Client: What surface does this nanobody cover on its target, a DUF4034 domain-containing protein?

Target: MGAHPNAGDTRAWRERLGWTFGLVSEDPLERAAALAQLVEVQRLTREALRKSNELWRLASSLGPEEHYKEPAFLQARQRYIEARSHSLPDGLWEWPWGGIAAWPGLPYALLYLEWEAKYPEDWTRYAKSWGTKKGLLRHLDKANHHHPSTETKLADLVVSAVERPYRCEDRWYARLARAIDNDDLRARLGHAAQSDNPWARYQASFVLWLLTTPDAPVSRHTWSMWLATRDTPKLGVRSAESTSG

Starting nanobody: QVQLQESGGGLVQAGGSLRLSCAASGRTYSVSGAGWFRQAPGKEREFVAAVVGLTDDTYYADSVKGRFTISRDNAKNTVFLQMNSLKPEDTAVYYCAGAVAYEPLTKRLFYDYWGKGTQVTVSS

Computed backbone of the complex, before any changes:
């Protein structure tokens, strides 16, 4: 058994997944080339997985734990691991034991989230995984410290999420906003809350309210209750909460 | 070479508790999940618990549900098994395992790294 190709090597990650930055390129030809490559690596991954599962079933029929000793299965599994390490989102399924902030896969995790933000139709068609999105955001939220360049990208993602119609698991960006809270983020959310964009007006205002109400749980219920309070008529009094200038 | 090292085993009376730890020996490695297995004398190794790295989803054998909890500390590369309400039939060598691959459609972990085991003995 050799070293796993994802074992903390920044160069190895770039060699396997550097092409994925084409998925967010402003150049449509670069995007199309990256999408074609993605479709091909996904096909190879599915084929390798199918073979690995077939051999796993055969080896497992010989008894518990026998698949770990079968050379054909071990070879098929290694081919599957190698194939998926070149793909999205599959290449992101490696566990970052030292935490996500120091993980060499972090640029590609951020890319996956940025790709949804920038080209949501491509992301949805070719690589949608709500479980991966949730898992990445949860790990980013749990990290106690991020490098400043990562914090900038996370702030951009939070602002992007409040400026669009709600997408599955986007509520984790509200949770992430608490983890990366600062005056600049609050100013950006305040600007979004005052814009002509109706998604931003409600969603940015809600996130600002959450930042000032740390005991409120981040949930669909909290959103619904907050929204109902904003829409309730009041005699001559406007709510002072969540409004910023 | 990556090795997993278990600790925390020992002798305990029925109804007691133990907490097992599993650490990667001196090397950082990447896995898709981690698990605990056990092997009693004269029996085959059996699954106890697992955690999927990305999702933190946990799975337990029926015989330990409600009594055992798998958890991890990402910063210290450590996986734990909290064992409560121990019974004599929990007596076994407990093994930590690291999974290089996880297939989400079948929810299957493929365990590649194994520890040397730690003995847990539960007296009546």
């Amino acid at each position: 058994m050799g070293a796993h190709p994802n074992a903390g090597d920044t160069r190895a990650w770039r060699e396997r997944l550097g092409w994925t930055f084409g998925l967010v390129s402003e150049d449509p030809l670069e995007r199309a080339a990256a999408l074609a490559q993605l479709v091909e690596v996904q096909r190879l991954t599915r084929e390798a997985l199918r073979k690995s599962n077939e051999l796993w079933r055969l080896a497992s029929s010989l008894g518990p734990e026998e698949h770990y000793k079968e050379p054909a299965f071990l070879q098929a599994r290694q081919r599957y691991i190698e194939a998926r390490s070149h793909s999205l989102p599959d290449g992101l399924w490696e566990w970052p034991w030292g935490g996500i902030a120091a993980w060499p896969g972090l640029p590609y995790a951020l890319l996956y989230l940025e790709w949804e933000a920038k080209y949501p139709e491509d992301w949805t068609r070719y690589a949608k995984s709500w479980g991966t999105k949730k898992g990445l955001l949860r790990h980013l939220d749990k990290a106690n410290h991020h490098h400043p360049s990562t914090e900038t990208k996370l702030a951009d993602l939070v602002v992007s999420a409040v400026e669009r119609p709600y997408r599955c698991e986007d509520r984790w960006y509200a949770r992430l906003a608490r983890a990366i809270d600062n005056d600049d983020l609050r100013a950006r959310l305040g600007h979004a809350a005052q814009s002509d964009n109706p998604w931003a007006r409600y969603q940015a205002s809600f996130v600002l309210w959450l930042l000032t109400t740390p005991d409120a749980p981040v949930s669909r219920h909290t959103w619904s209750m907050w929204l109902a309070t904003r829409d309730t008529p009041k005699l001559g009094v406007r709510s002072a909460e969540s409004t910023s200038g | 070479q990556v090795q997993l090292q278990e600790s925390g085993g020992g002798l305990v009376q029925a109804g007691g508790s133990l907490r097992l730890s599993c650490a990667a020996s001196g090397r950082t490695y990447s896995v898709s999940g981690a698990g605990w297995f056990r092997q009693a004398p004269g029996k085959e190794r059996e699954f106890v618990a697992a955690v999927v790295g990305l999702t933190d989803d946990t799975y337990y054998a029926d015989s330990v549900k409600g009594r055992f909890t798998i958890s991890r500390d990402n910063a210290k590369n450590t996986v734990f098994l909290q064992m409560n309400s121990l019974k004599p039939e929990d007596t076994a060598v407990y093994y930590c395992a690291g999974a290089v691959a996880y297939e989400p459609l079948t929810k299957r972990l493929f365990y590649d790294y194994w520890g040397k085991g730690t003995q847990v003995t539960v007296s009546s």

Consultant: The modelled site spans several helices and a loop rich in tryptophan and proline, with charged residues nearby. All structures and outcomes here are computed, and none is confirmed by experiment. Numbering runs sequentially along each chain, without an antibody scheme. Each trial edits the template, meaning the best nanobody so far.

Client: What happens with L to S at position 54 in CDR2 and E to W at position 103 in CDR3?

Consultant: The pair is a predicted loss. Neither this variant nor the starting design has a reliable placement on the target, so contacts cannot explain it.

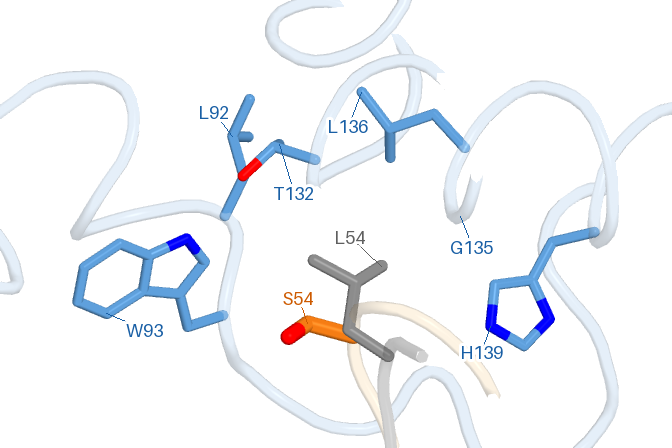
The edit L to S at position 54 near target W93, L136 and H139, with the old side chain gray, the new one orange and target residues blue. The close-ups each come from a single predicted structure, whose polar contacts are dashed; a bond that most other predictions lack is treated as absent in the text.

Client: And D to Y at position 56, in CDR2?

Consultant: Predicted affinity is about the same. The variant does find a placement, with the tyrosine against target R138, H139 and K142, but the template stays.

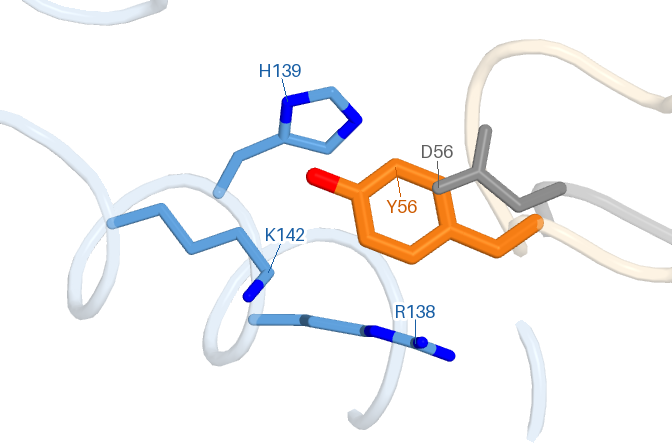
The edit D to Y at position 56, with target R138, H139 and K142.

Client: What about S to D at position 32 in CDR1, with A to F at position 101 in CDR3?

Consultant: That design is less likely to bind, by the model. It adds charge and bulk, but its placement is too uncertain to blame either.

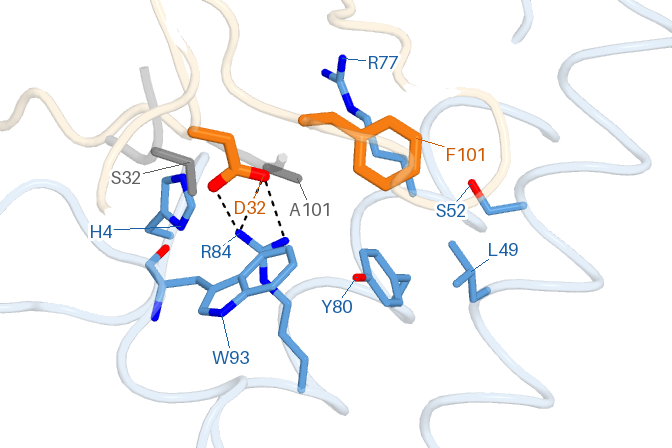
The edits S to D at position 32 and A to F at position 101, with target Y80, R84 and W93.

Client: Y to L at position 111, in CDR3?

Consultant: The prediction is essentially unchanged. With or without the aromatic ring, the nanobody finds no settled position.

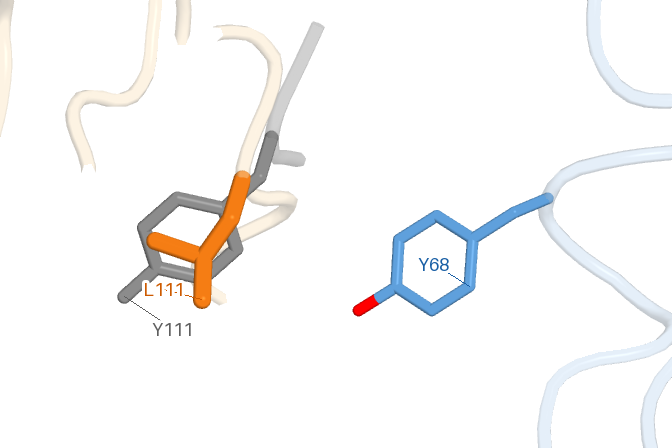
The edit Y to L at position 111, with target Y68.

Client: How about V to I at position 31 in CDR1, plus Y to V at position 111?

Consultant: Together they are predicted to destabilize the complex. Both new side chains are branched and hydrophobic, but there are no dependable contacts to interpret.

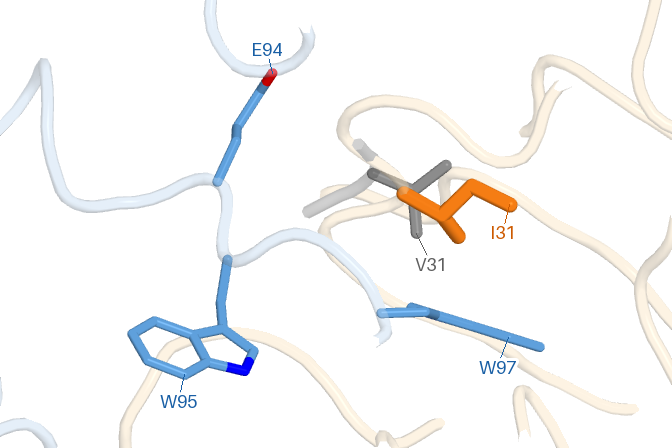
The edit V to I at position 31, with target E94, W95 and W97.

Client: Y to L at position 113, at the end of CDR3?

Consultant: Predicted affinity is lower. This edit stands alone, so tyrosine seems preferable here, though the uncertain placement hides why.

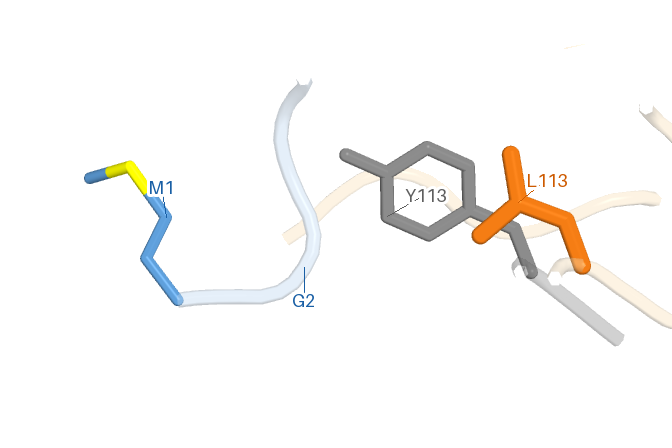
The edit Y to L at position 113, with target M1 and G2.

Client: Take Y to F at position 29 and S to A at position 30, both in CDR1, with A to P at position 101.

Consultant: The result is a predicted loss. The edits remove hydroxyls and constrain the CDR3 backbone, but their effects cannot be separated, and the placement remains unresolved.

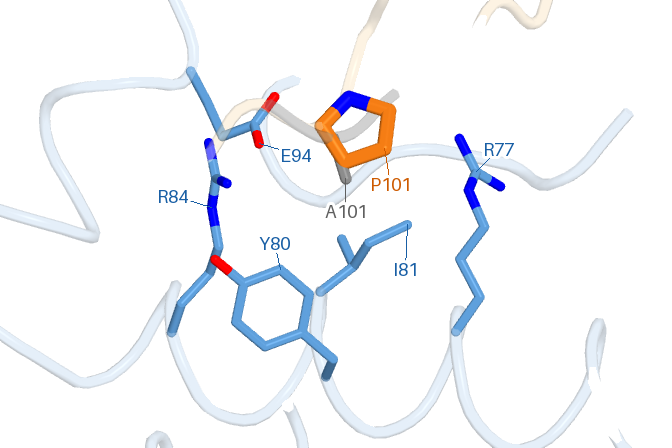
The edit A to P at position 101, with target Y80, I81 and R84.

Client: What do P to R at position 104 and D to S at position 112 do in CDR3?

Consultant: They bring a large predicted gain, and this becomes the template. The nanobody now has a defined placement. Its R104 forms a salt bridge with target D90 and lies against P89 and W93, while its S112 only grazes target R77. Arginine plausibly suits this spot, offering a charged tip for the acid and a long stem for the rings. Removing the aspartate may also help, and neither edit is tested alone.

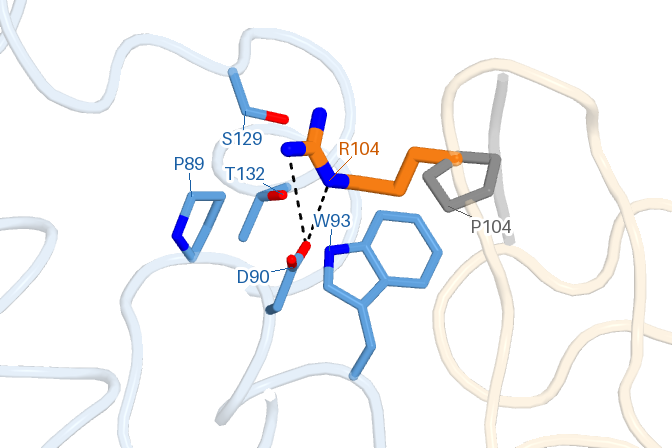
The edit P to R at position 104, with target P89, D90 and W93.

Client: Next, within CDR3, Y to L at position 102, R to F at position 104 and F to Y at position 110?

Consultant: This design is far less likely to bind, by the model. In the template, binder Y102 and R104 both touch target W93, and binder F110 rests on target L49 and Y80. The variant has no reliable placement. Phenylalanine cannot keep the salt bridge to target D90, a plausible but unisolated cause.

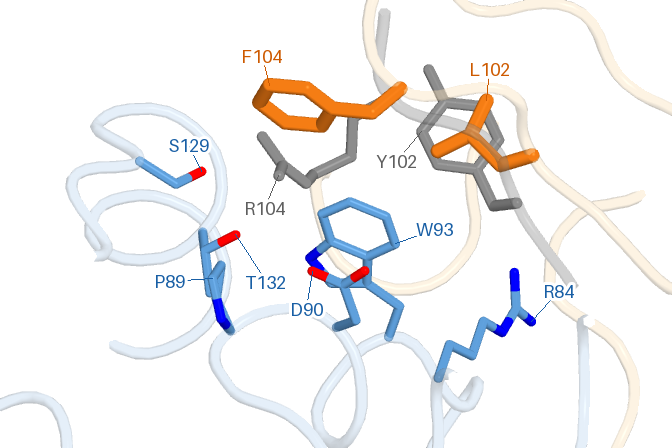
The edits Y to L at position 102 and R to F at position 104, with target R84, D90 and W93.

Client: G to F at position 53 in CDR2, with R to F at position 108 in CDR3?

Consultant: Predicted affinity is much lower. In the template, the backbone of binder G53 hydrogen-bonds to target H139, and binder R108 hydrogen-bonds to target N53. With both phenylalanines the placement becomes uncertain, and this trial cannot say which is responsible.

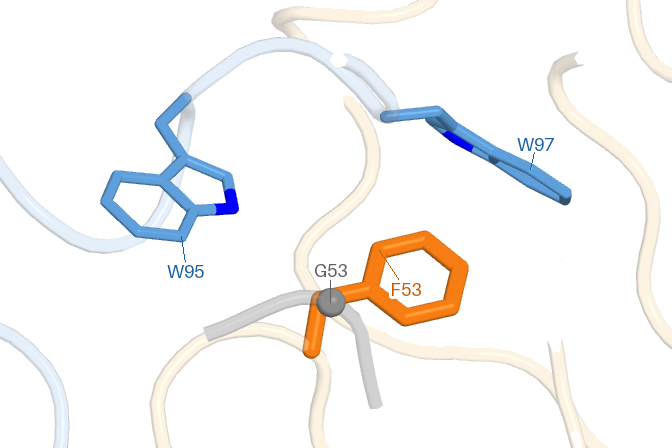
The edit G to F at position 53, with target W95 and W97.

Client: What about Y to L at position 102 alone?

Consultant: It is predicted to destabilize the complex. Leucine still touches target W93, but the backbone hydrogen bond moves from target R84 to Y80. Binder A101, R108 and F110 lose their contacts with target R84, N53 and L49 respectively, despite gains elsewhere. The tyrosine ring may therefore help seat CDR3. This loss is smaller than with the triple edit, suggesting that the edits at 104 or 110 add to the damage there.

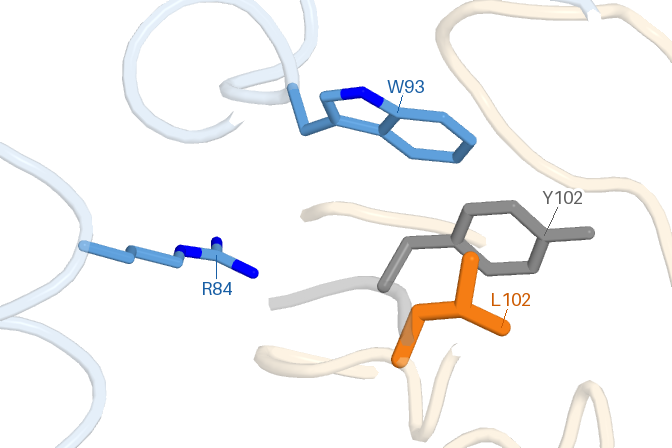
The edit Y to L at position 102, with target R84 and W93.

Client: And G to F at position 53 alone?

Consultant: By the model, this is more likely to bind, and it becomes the template. The backbone bond to target H139 survives, and the new ring nestles against target W95, P96 and W97, a natural match for an aromatic. Binder framework residues L4, C22 and A24 also meet target W97, and binder R72 no longer crowds the like-charged target R138.

This implicates the edit at 108 in the earlier pair's loss. However, the bond from binder R108 to target N53 disappears here too, so losing it cannot be the whole explanation.

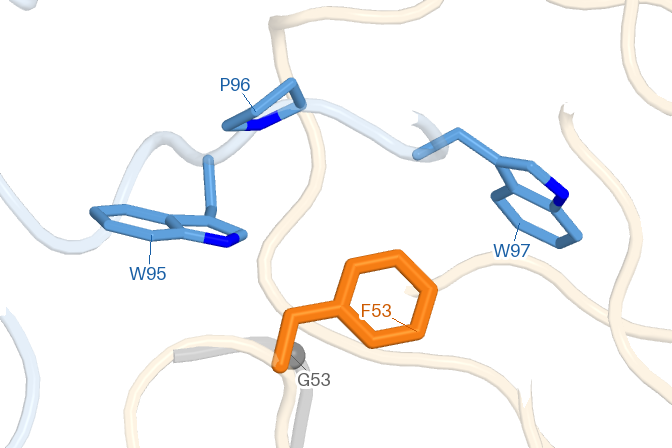
The edit G to F at position 53, with target W95, P96 and W97.

Client: Consider S to A at position 32, with L to Y at position 105 and L to F at position 109 in CDR3.

Consultant: The predicted outcome is level, so the template stays. Alanine gives up the serine's hydrogen bond to the backbone of target W93, while binder R108 regains its bond to target N53. Positions 105 and 109 make no consistent target contact before or after.

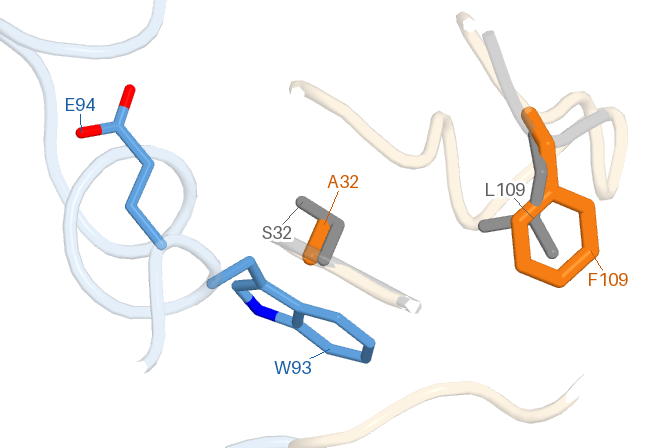
The edits S to A at position 32 and L to F at position 109, with target W93 and E94.

Client: D to T at position 56?

Consultant: Predicted affinity holds about steady, and the edit is not kept. Salt bridges to target R138 and K142 give way to a hydrogen bond with R138. Together with the earlier tyrosine result, that suggests the negative charge is dispensable.

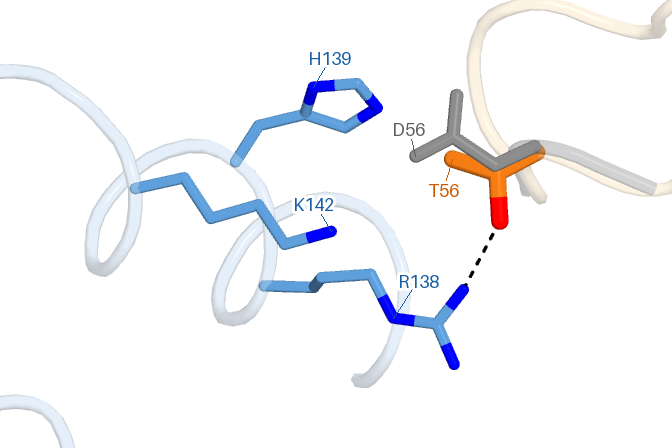
The edit D to T at position 56, with target R138, H139 and K142.

Client: What of L to Y at position 105, L to F at position 109 and S to Q at position 112?

Consultant: These are predicted to stabilize the complex, and all join the template. None of the new residues consistently touches the target, so direct contacts do not explain the gain. Binder Y29 shifts from target D9 toward A3, A102 and W103, hinting at an indirect effect. The edits at 105 and 109 also appear in the level trial, but that one alters position 32, so the glutamine cannot take sole credit.

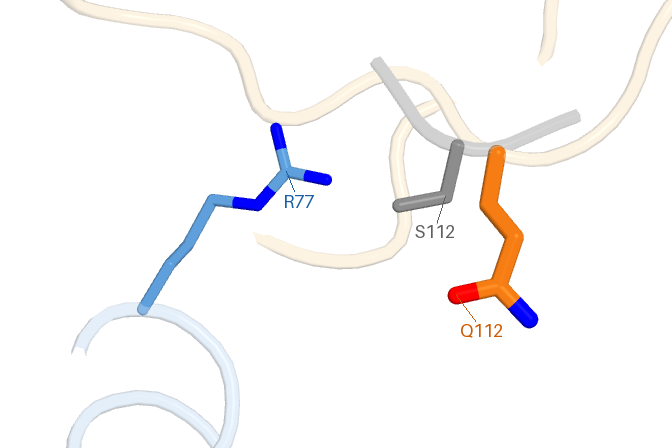
The edit S to Q at position 112, with target R77.

Client: Which design is best overall?

Consultant: That last one: QVQLQESGGGLVQAGGSLRLSCAASGRTYSVSGAGWFRQAPGKEREFVAAVVFLTDDTYYADSVKGRFTISRDNAKNTVFLQMNSLKPEDTAVYYCAGAVAYERYTKRFFYQYWGKGTQVTVSS

It differs from the start at F53, R104, Y105, F109 and Q112, and is far more likely to bind, by the model. Its interface is only moderately certain. Target W97 reaches framework residues normally buried in a nanobody, including C22 and C96, which warrants caution.

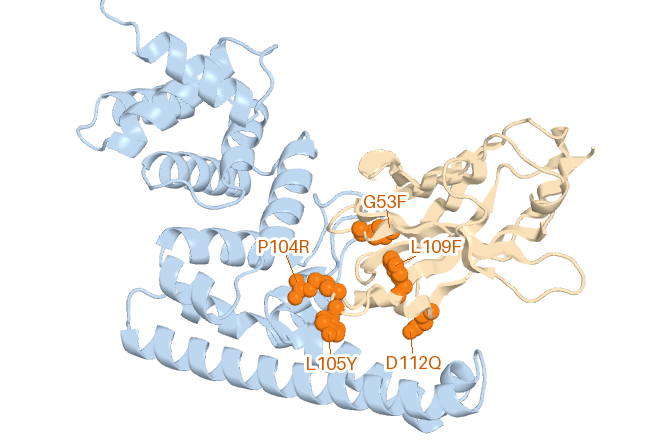
The final complex, with the target pale blue, the binder pale orange and side chains that differ from the start as orange spheres.

Client: So what does this target want from a binder?

Consultant: The predictions favor an aromatic at binder position 53 against target W95, P96 and W97, and tyrosine over leucine at 102 beside target W93. They also favor arginine at 104 facing target D90, though that evidence comes from combined edits. Binder L54 adds hydrophobic contact with target W93, W95 and L136, and binder F110 with target R77 and Y80. Position 56 tolerates threonine, while Y105, F109 and Q112 are supported only as a set.

The predictions argue against leucine at 102 or 113 and, more tentatively, against replacing the arginine at 104 or 108 with phenylalanine.